# Tuning a minibinder against a putative HNH endonuclease

The surface covered by this binder belongs to a putative HNH endonuclease from Lactiplantibacillus. It combines short strands bearing aromatic and small hydrophobic side chains with a loop rich in lysine and arginine. The binder, 65 residues long, lay across it with two helices. All structures here were modeled, so every effect on binding is a prediction rather than a measurement.

Target sequence: MSWQLIPNTGGNYFVNEKGQILSKCRKKPRVLVPFKNDKGYSYVAICGRRIAVHRIVASAFVNNDDPLNKVQVNHLNFDRSDNRAENLEWVSHRENLRYSAVRGHMSVKKVVNKSGFKNVYYAKEKGMFRVVVTYLGLKKHIGYFRNLSDAVQARDTYWQHILKEKEVI

Starting binder: DFDSDEEIDEAHEVFLERYEELGREPDPERRARVARELQRLFMRFDRGELSAREFIRLVDRLFAQ

Structure prediction before any mutation:
Amino acid sequence: MSWQLIPNTGGNYFVNEKGQILSKCRKKPRVLVPFKNDKGYSYVAICGRRIAVHRIVASAFVNNDDPLNKVQVNHLNFDRSDNRAENLEWVSHRENLRYSAVRGHMSVKKVVNKSGFKNVYYAKEKGMFRVVVTYLGLKKHIGYFRNLSDAVQARDTYWQHILKEKEVI
Amino acid sequence: DFDSDEEIDEAHEVFLERYEELGREPDPERRARVARELQRLFMRFDRGELSAREFIRLVDRLFAQ
């Protein structure tokens, strides 16, 4: 069982394959006690943010062959509190709708922005595209770009950097 | 090192419960302001600048406003 650094947390938070989150922010390292919401998902507080445990675990230990499209995490055994890496998979929005239909409930959530590209926003005041990559609810401002294609490329480049950082740690 | 493990766990639970409660706040300006202040209080607690008890008290005051 190995602890992996959670990116964008200042080097103070770690996760293992069993779904435990370790904080080194205080004198004594601590395994955090998750909060279970009314839908069965487990959450922890990291850097003043509420972050879903299954997303942390999947980001660290579950291979994602299409990270721009497979942006949701599914529990293979349908137990939303079982956050072991082996119980998790990255799925697309379309794949997730199929899993929701199997459970007899369906919730369609779409992220709509003016650029049509995730993490790329038009900043009217600057006449430019702003790129903000959000990883586990943690934001990183990449920059401003005059044209859309450059903004999308910068997003993709940074996203690839995130994936390589996880593999090295 | 000032707080027991139980007190720290309680502080985390209070933060997460209040954060979820805030999602039901209908006023977007109050929701944004309180979310920002809640995050700031948690960061001070997490850095050891506030005890768990002080954090909880300040969070309760924040939500009462």

Binder helix 1 ran over target F35 and Y43 through A45, while helix 2 met Y13, C25, C47 and G48. The binder's acidic N-terminal region faced target R26, K28 and R30. Each mutant was built on and compared with the template, the best design up to that point. All mutations are in the binder.

## Q39E

Predicted affinity was higher with Q39E, in helix 2. The glutamine had hydrogen-bonded to the backbone of target C47 and rested against G48. Glutamate kept only the G48 contact, and binder M43 now reached G48 too. A negative charge may suit this generally basic surface, although no new salt bridge appeared. This mutant became the template.

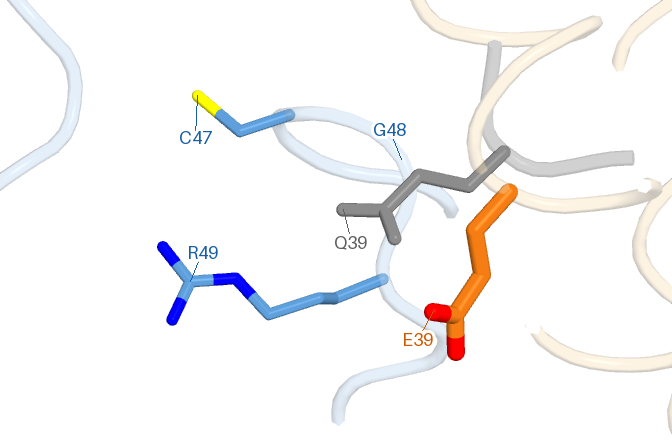
Q39E near target C47, G48 and R49, with the old side chain in gray, the new one in orange and target residues in blue. In every panel, a dashed line is a polar contact in that particular model; only those that persist from model to model count as bonds in the text.

## D46E

Lengthening an acid in helix 2 with D46E left predicted affinity about the same. Both side chains hydrogen-bonded to target Y13. Glutamate exchanged the contact with C25 for hydrogen bonds to the backbone of C47 and G48, apparently an even trade. The template kept D46.

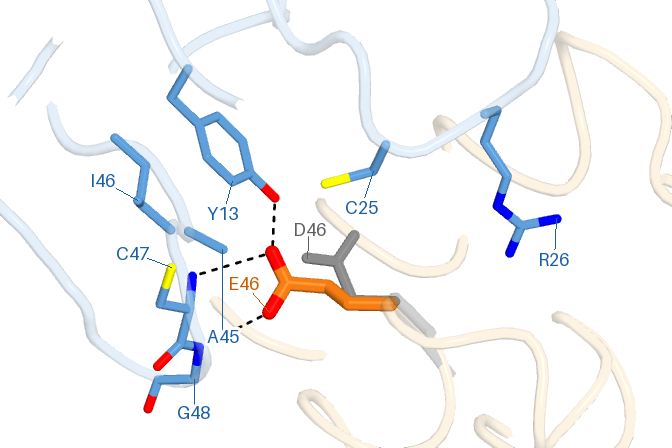
D46E among target Y13, C25, R26 and A45 through G48.

## E20Q and E39Q

The calculation strongly disfavored E20Q with E39Q, and could not place the mutant reliably. In helix 1, E20 had touched target F35 and formed a salt bridge with R50, despite lying near the like-charged D38. E39Q merely restored the starting residue beside G48, so suspicion fell on neutralizing E20.

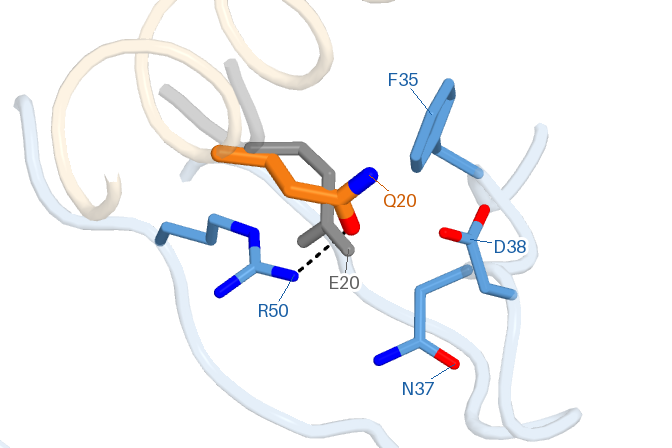
E20Q beside target F35, N37, D38 and R50.

## M43R and D46E

M43R together with D46E gave much lower predicted affinity and no dependable binding geometry. Since D46E alone had been neutral on this template, arginine was the likely cause. It put a positive charge in helix 2 where methionine had lain against target C47 and G48, a patch offering no counter-charge.

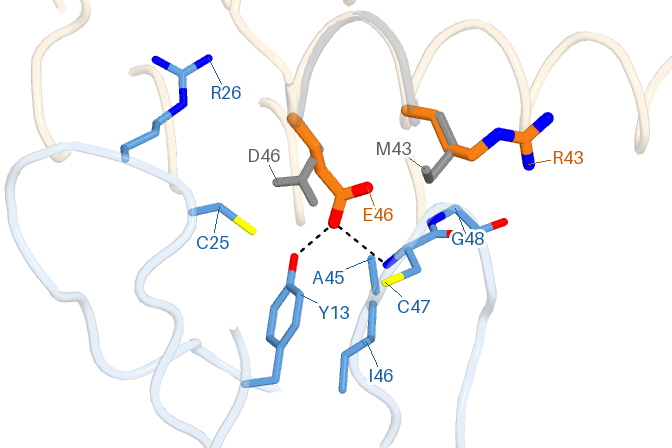
M43R and D46E near target Y13, C25, R26, C47 and G48.

## E39D

E39D was heavily disfavored by the calculation. Glutamate had leaned on target G48, whereas with aspartate the position of the whole binder became uncertain. The charge was unchanged, which suggested that reach mattered, or that aspartate's weaker helix-forming tendency unsettled helix 2.

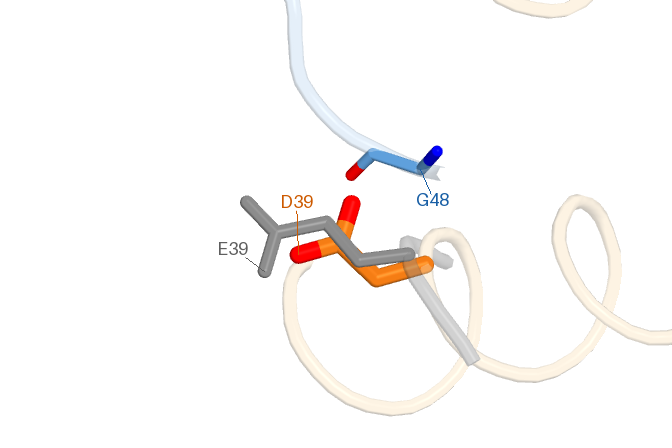
E39D next to target G48.

## D5L

With D5L, at the start of helix 1, predicted affinity was lower. The aspartate had formed a salt bridge with target K28, while leucine only grazed R30. A hydrophobic side chain seemed a poor substitute for an acid facing this basic loop.

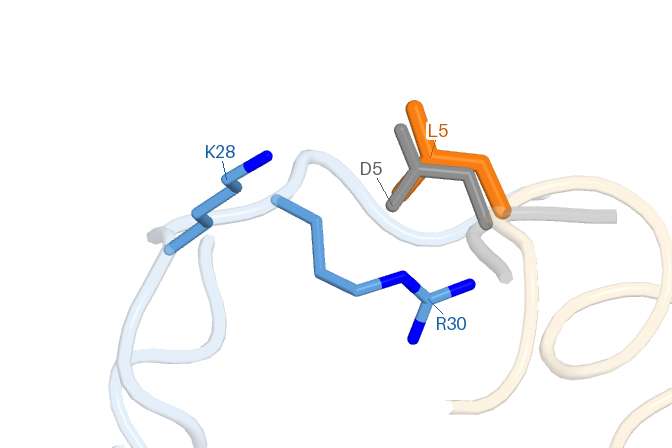
D5L facing target K28 and R30.

## I8Y

I8Y, in helix 1, raised predicted affinity substantially. Like isoleucine, tyrosine lay against target R26 and R30, but its broad ring plausibly made a better partner for arginine's flat, charged end. The surroundings shifted too: binder D1 gained a salt bridge to R30, D3 made a backbone hydrogen bond with it, and D9 gave up its R30 salt bridge and touched V33. Y8 joined E39 in the template.

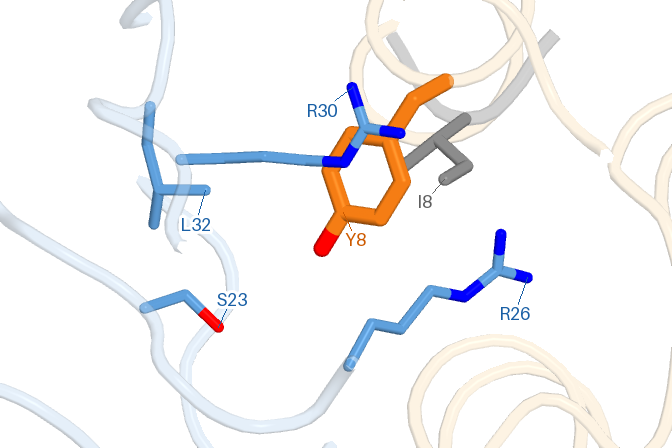
I8Y among target S23, R26, R30 and L32.

## E39N and L50N

The calculation disfavored the pairing of E39N and L50N. The shorter, neutral N39 still touched target G48. In the loop after helix 2, binder L50 had made a backbone hydrogen bond to target R26, which N50 only brushed. Binder L16 also lost A45, while D1 gained a hydrogen bond to the K27 backbone. Either mutation could have been responsible.

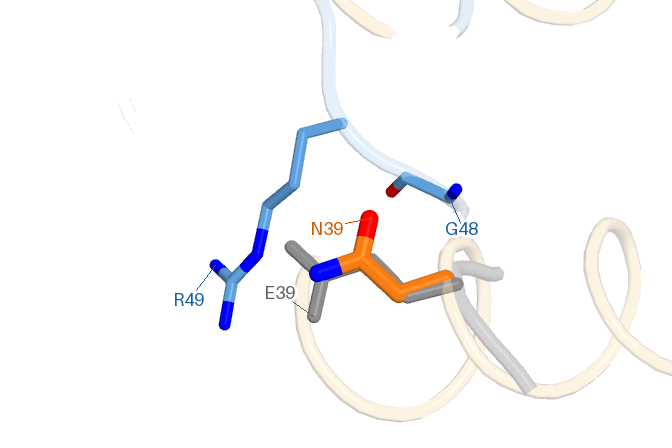
E39N beside target G48 and R49.

## D9Q

Predicted affinity fell sharply with D9Q. Old and new side chains both rested on target V33 from helix 1, so the contacts did not explain the drop. The template retained D9.

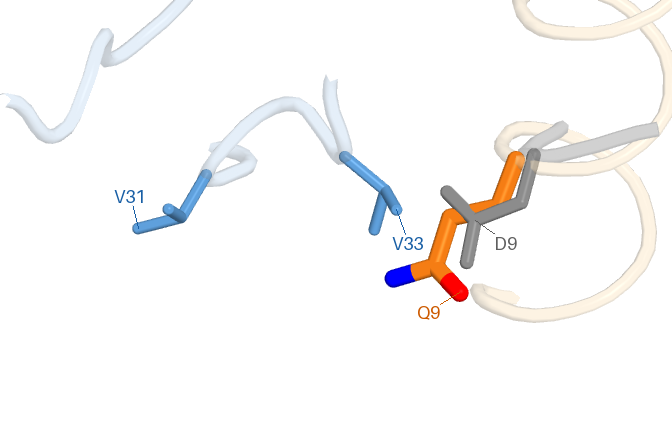
D9Q near target V31 and V33.

## D3R and E17M

Combining D3R with E17M lowered predicted affinity. D3, in the N-terminal loop, had made a salt bridge with target R26 and a backbone hydrogen bond with R30; arginine held neither. Binder D1 lost its R30 salt bridge, and both D1 and Y8 lost packing against R26. In helix 1, M17 touched F35 as glutamate had. Repulsion from the basic loop was a plausible cause, though the mutations were not tested separately.

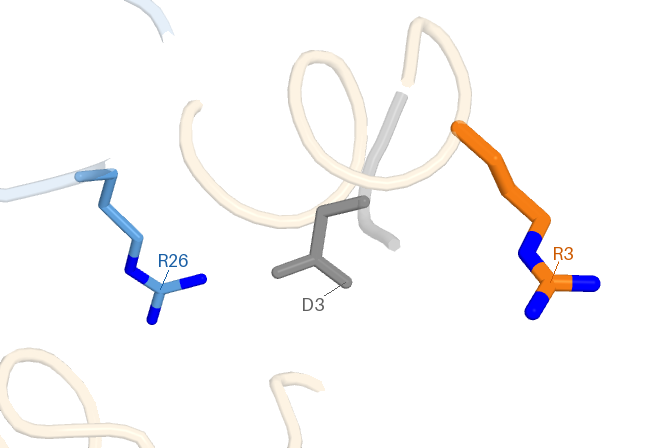
D3R near target R26.

## E39Y

For E39Y, predicted affinity was far lower, and no trustworthy arrangement of the complex emerged. Tyrosine removed the charge and introduced a bulky ring where glutamate had met target G48. Alongside the other variants here, this suggested a preference for a long, slender side chain, ideally acidic.

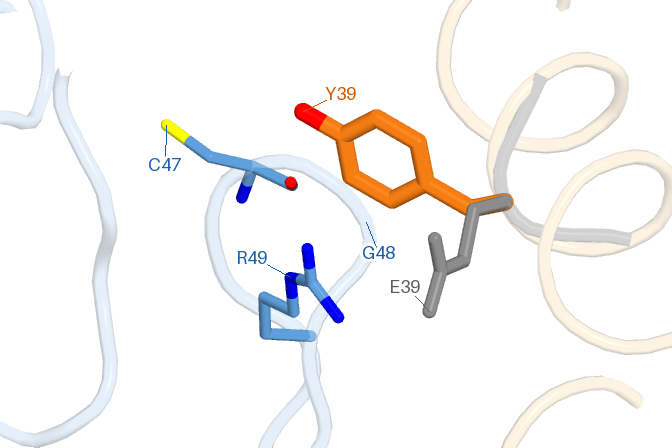
E39Y near target C47, G48 and R49, with the mutant laid onto the template's pose.

## Y19F

The calculation was essentially indifferent to Y19F. Either ring lay against target R50 from helix 1, so the hydroxyl appeared dispensable. Added contacts from binder E20 to F35 and from F42 to G48 brought no clear benefit, and Y19 stayed.

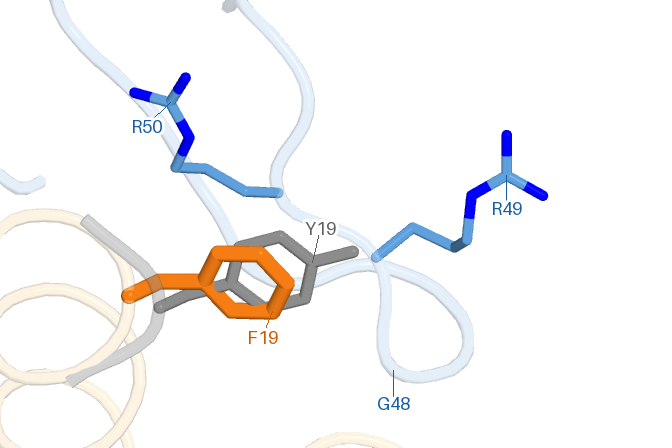
Y19F beside target G48, R49 and R50.

## L16E

L16E was strongly disfavored by the calculation. From the middle of helix 1, leucine had nestled among target F35, Y43, V44, A45 and R50. Glutamate gained a salt bridge with R50 and still touched F35, but let go of Y43 through A45. Binder H12 also lost V44 and its hydrogen bond to the V33 backbone. The new ion pair apparently could not repay the lost hydrophobic packing.

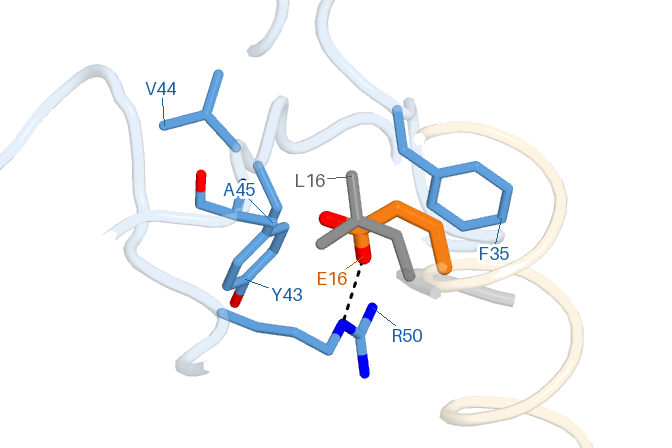
L16E among target F35, Y43, V44, A45 and R50.

## F2Y

F2Y made little difference to predicted affinity. In the N-terminal loop, phenylalanine had only skimmed target R26, and tyrosine found no lasting partner, so there was probably little to lose. The template was unchanged.

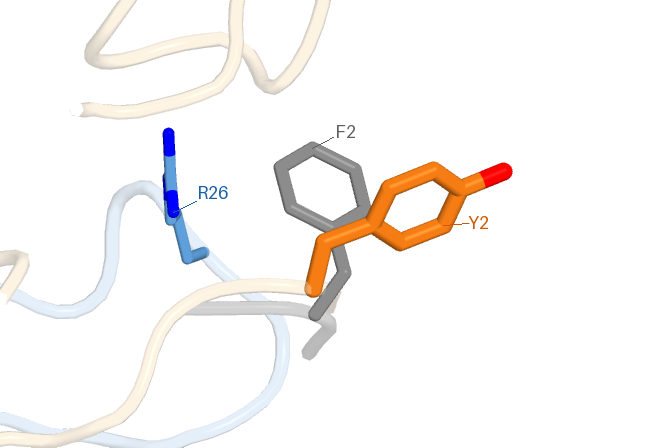
F2Y near target R26.

## Y8V and L16D

Predicted affinity dropped steeply when Y8V was paired with L16D, leaving the binder without a credible placement. Valine removed the ring lying against target R26 and R30, while aspartate put a short, charged group where leucine had met F35 and Y43 through A45. Both changes looked costly given earlier mutants, but their shares could not be separated.

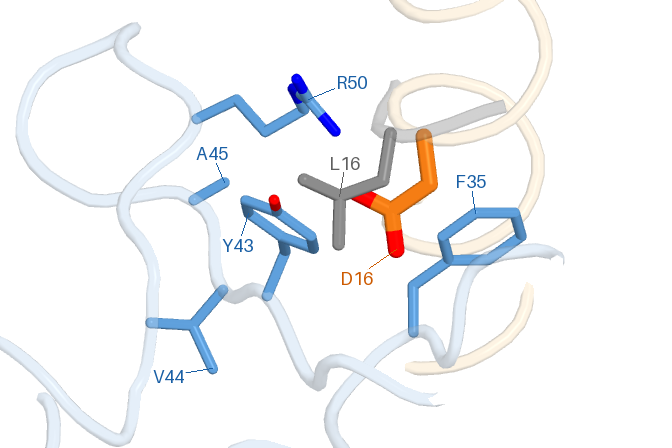
L16D among target F35, Y43, V44, A45 and R50, with the mutant laid onto the template's pose.

## L16Q

L16Q produced a large fall in predicted affinity. Glutamine kept leucine's contacts with target F35 and R50 and hydrogen-bonded to the Y43 backbone, but no longer fitted against Y43 through A45. Binder H12 again lost V33 and V44. Because glutamine is neutral, the problem at position 16 seemed to be polarity in general, beyond charge alone.

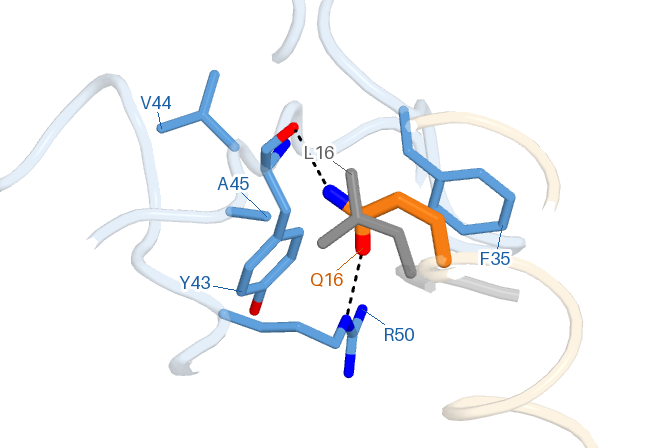
L16Q among target F35, Y43, V44, A45 and R50.

## F15L and E20H

F15L plus E20H, both in helix 1, was disfavored by a wide margin in the calculation. Phenylalanine had spanned target A45 and G48, whereas leucine reached only A45. Histidine touched F35, leaving behind glutamate's contact with N37 and its like-charge proximity to D38. Binder H12 lost A45, though Y19 and F42 gained contacts around G48. The smaller side chain at 15, the missing acid at 20, or both may have mattered.

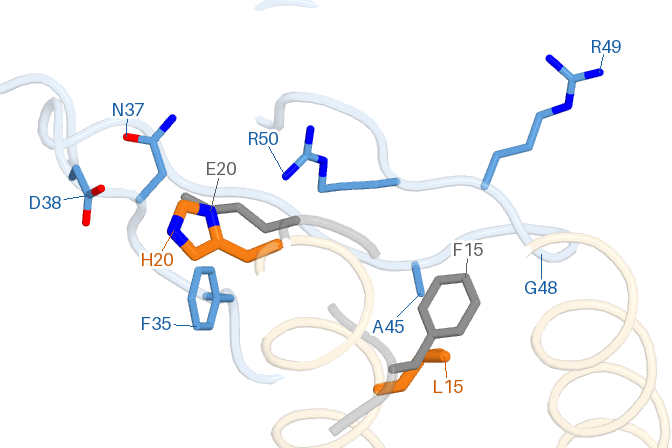
F15L and E20H near target F35, N37, D38, A45, G48 and R50.

## D3W and S4I

With D3W and S4I in the N-terminal loop, predicted affinity was much lower. Neither hydrophobic residue stayed in touch with the target. D3's bonds to target R26 and R30 disappeared, as did serine's glancing contact with R30 and binder D1's hold on both arginines. As in the mutant carrying D3R, losing the acid coincided with a looser N-terminus, although S4I may have contributed.

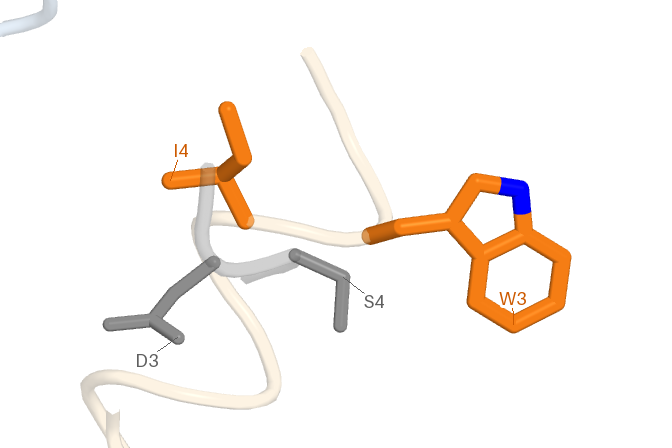
D3W and S4I, with the old binder laid onto the new pose and no target residue close enough to draw.

## D9Q and D46E

The calculation favored D9Q combined with D46E. Q9 kept aspartate's contact with target V33 and added hydrogen bonds to the backbone of V31 and V33. E46 retained Y13 and C25, settled against C47, and hydrogen-bonded to the backbone of C47 and G48. Longer side chains plausibly helped both helices reach the target's main chain.

Yet D9Q alone had been strongly disfavored on this same template, and D46E had been neutral on an earlier one. The gain therefore belonged to the pair, and both mutations were carried forward.

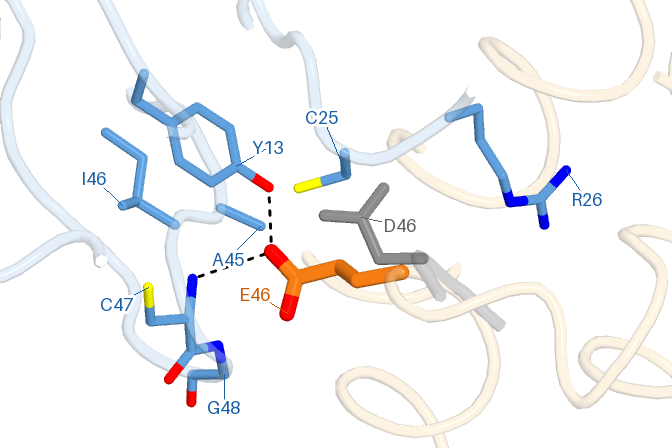
D46E among target Y13, C25, R26 and A45 through G48.

## What the target wants

The best design overall carried I8Y, D9Q, Q39E and D46E. Its interface was modeled with confidence, and its predicted affinity was far higher than that of the starting binder.

Final binder: DFDSDEEYQEAHEVFLERYEELGREPDPERRARVARELERLFMRFERGELSAREFIRLVDRLFAQ

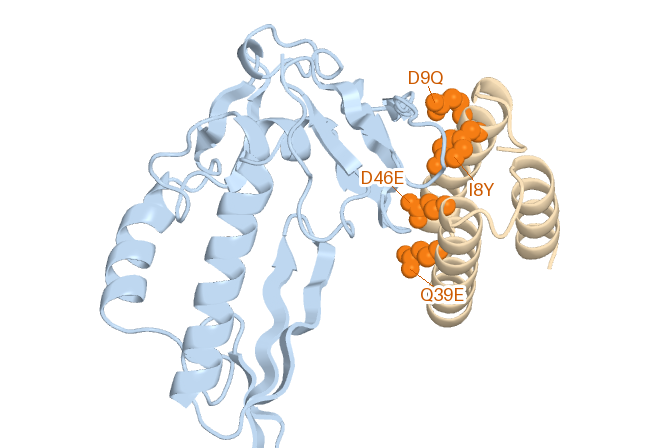
The final complex, with the target in pale blue, the binder in pale orange and side chains that differ from the start as orange spheres.

The predictions favored a hydrophobic center on helix 1, with binder L16 against target F35 and Y43 through A45. Binder H12 and F15 flanked it, although neither was tested alone. At position 19, either tyrosine or phenylalanine served against target R50.

Facing the target's basic loop, the calculation preferred an aromatic ring at binder position 8, against R26 and R30, and an acid at 5. Paired mutations also pointed toward keeping D3 and, farther along, E20. On helix 2 it favored glutamate at 39 beside target G48, and methionine over arginine at 43. Q9 and E46, bonding to the target backbone, were favored as a pair.

The changes to avoid, by these predictions, were polar residues at 16, aspartate or tyrosine at 39, Q9 without E46, and hydrophobic or positive replacements for the N-terminal acids.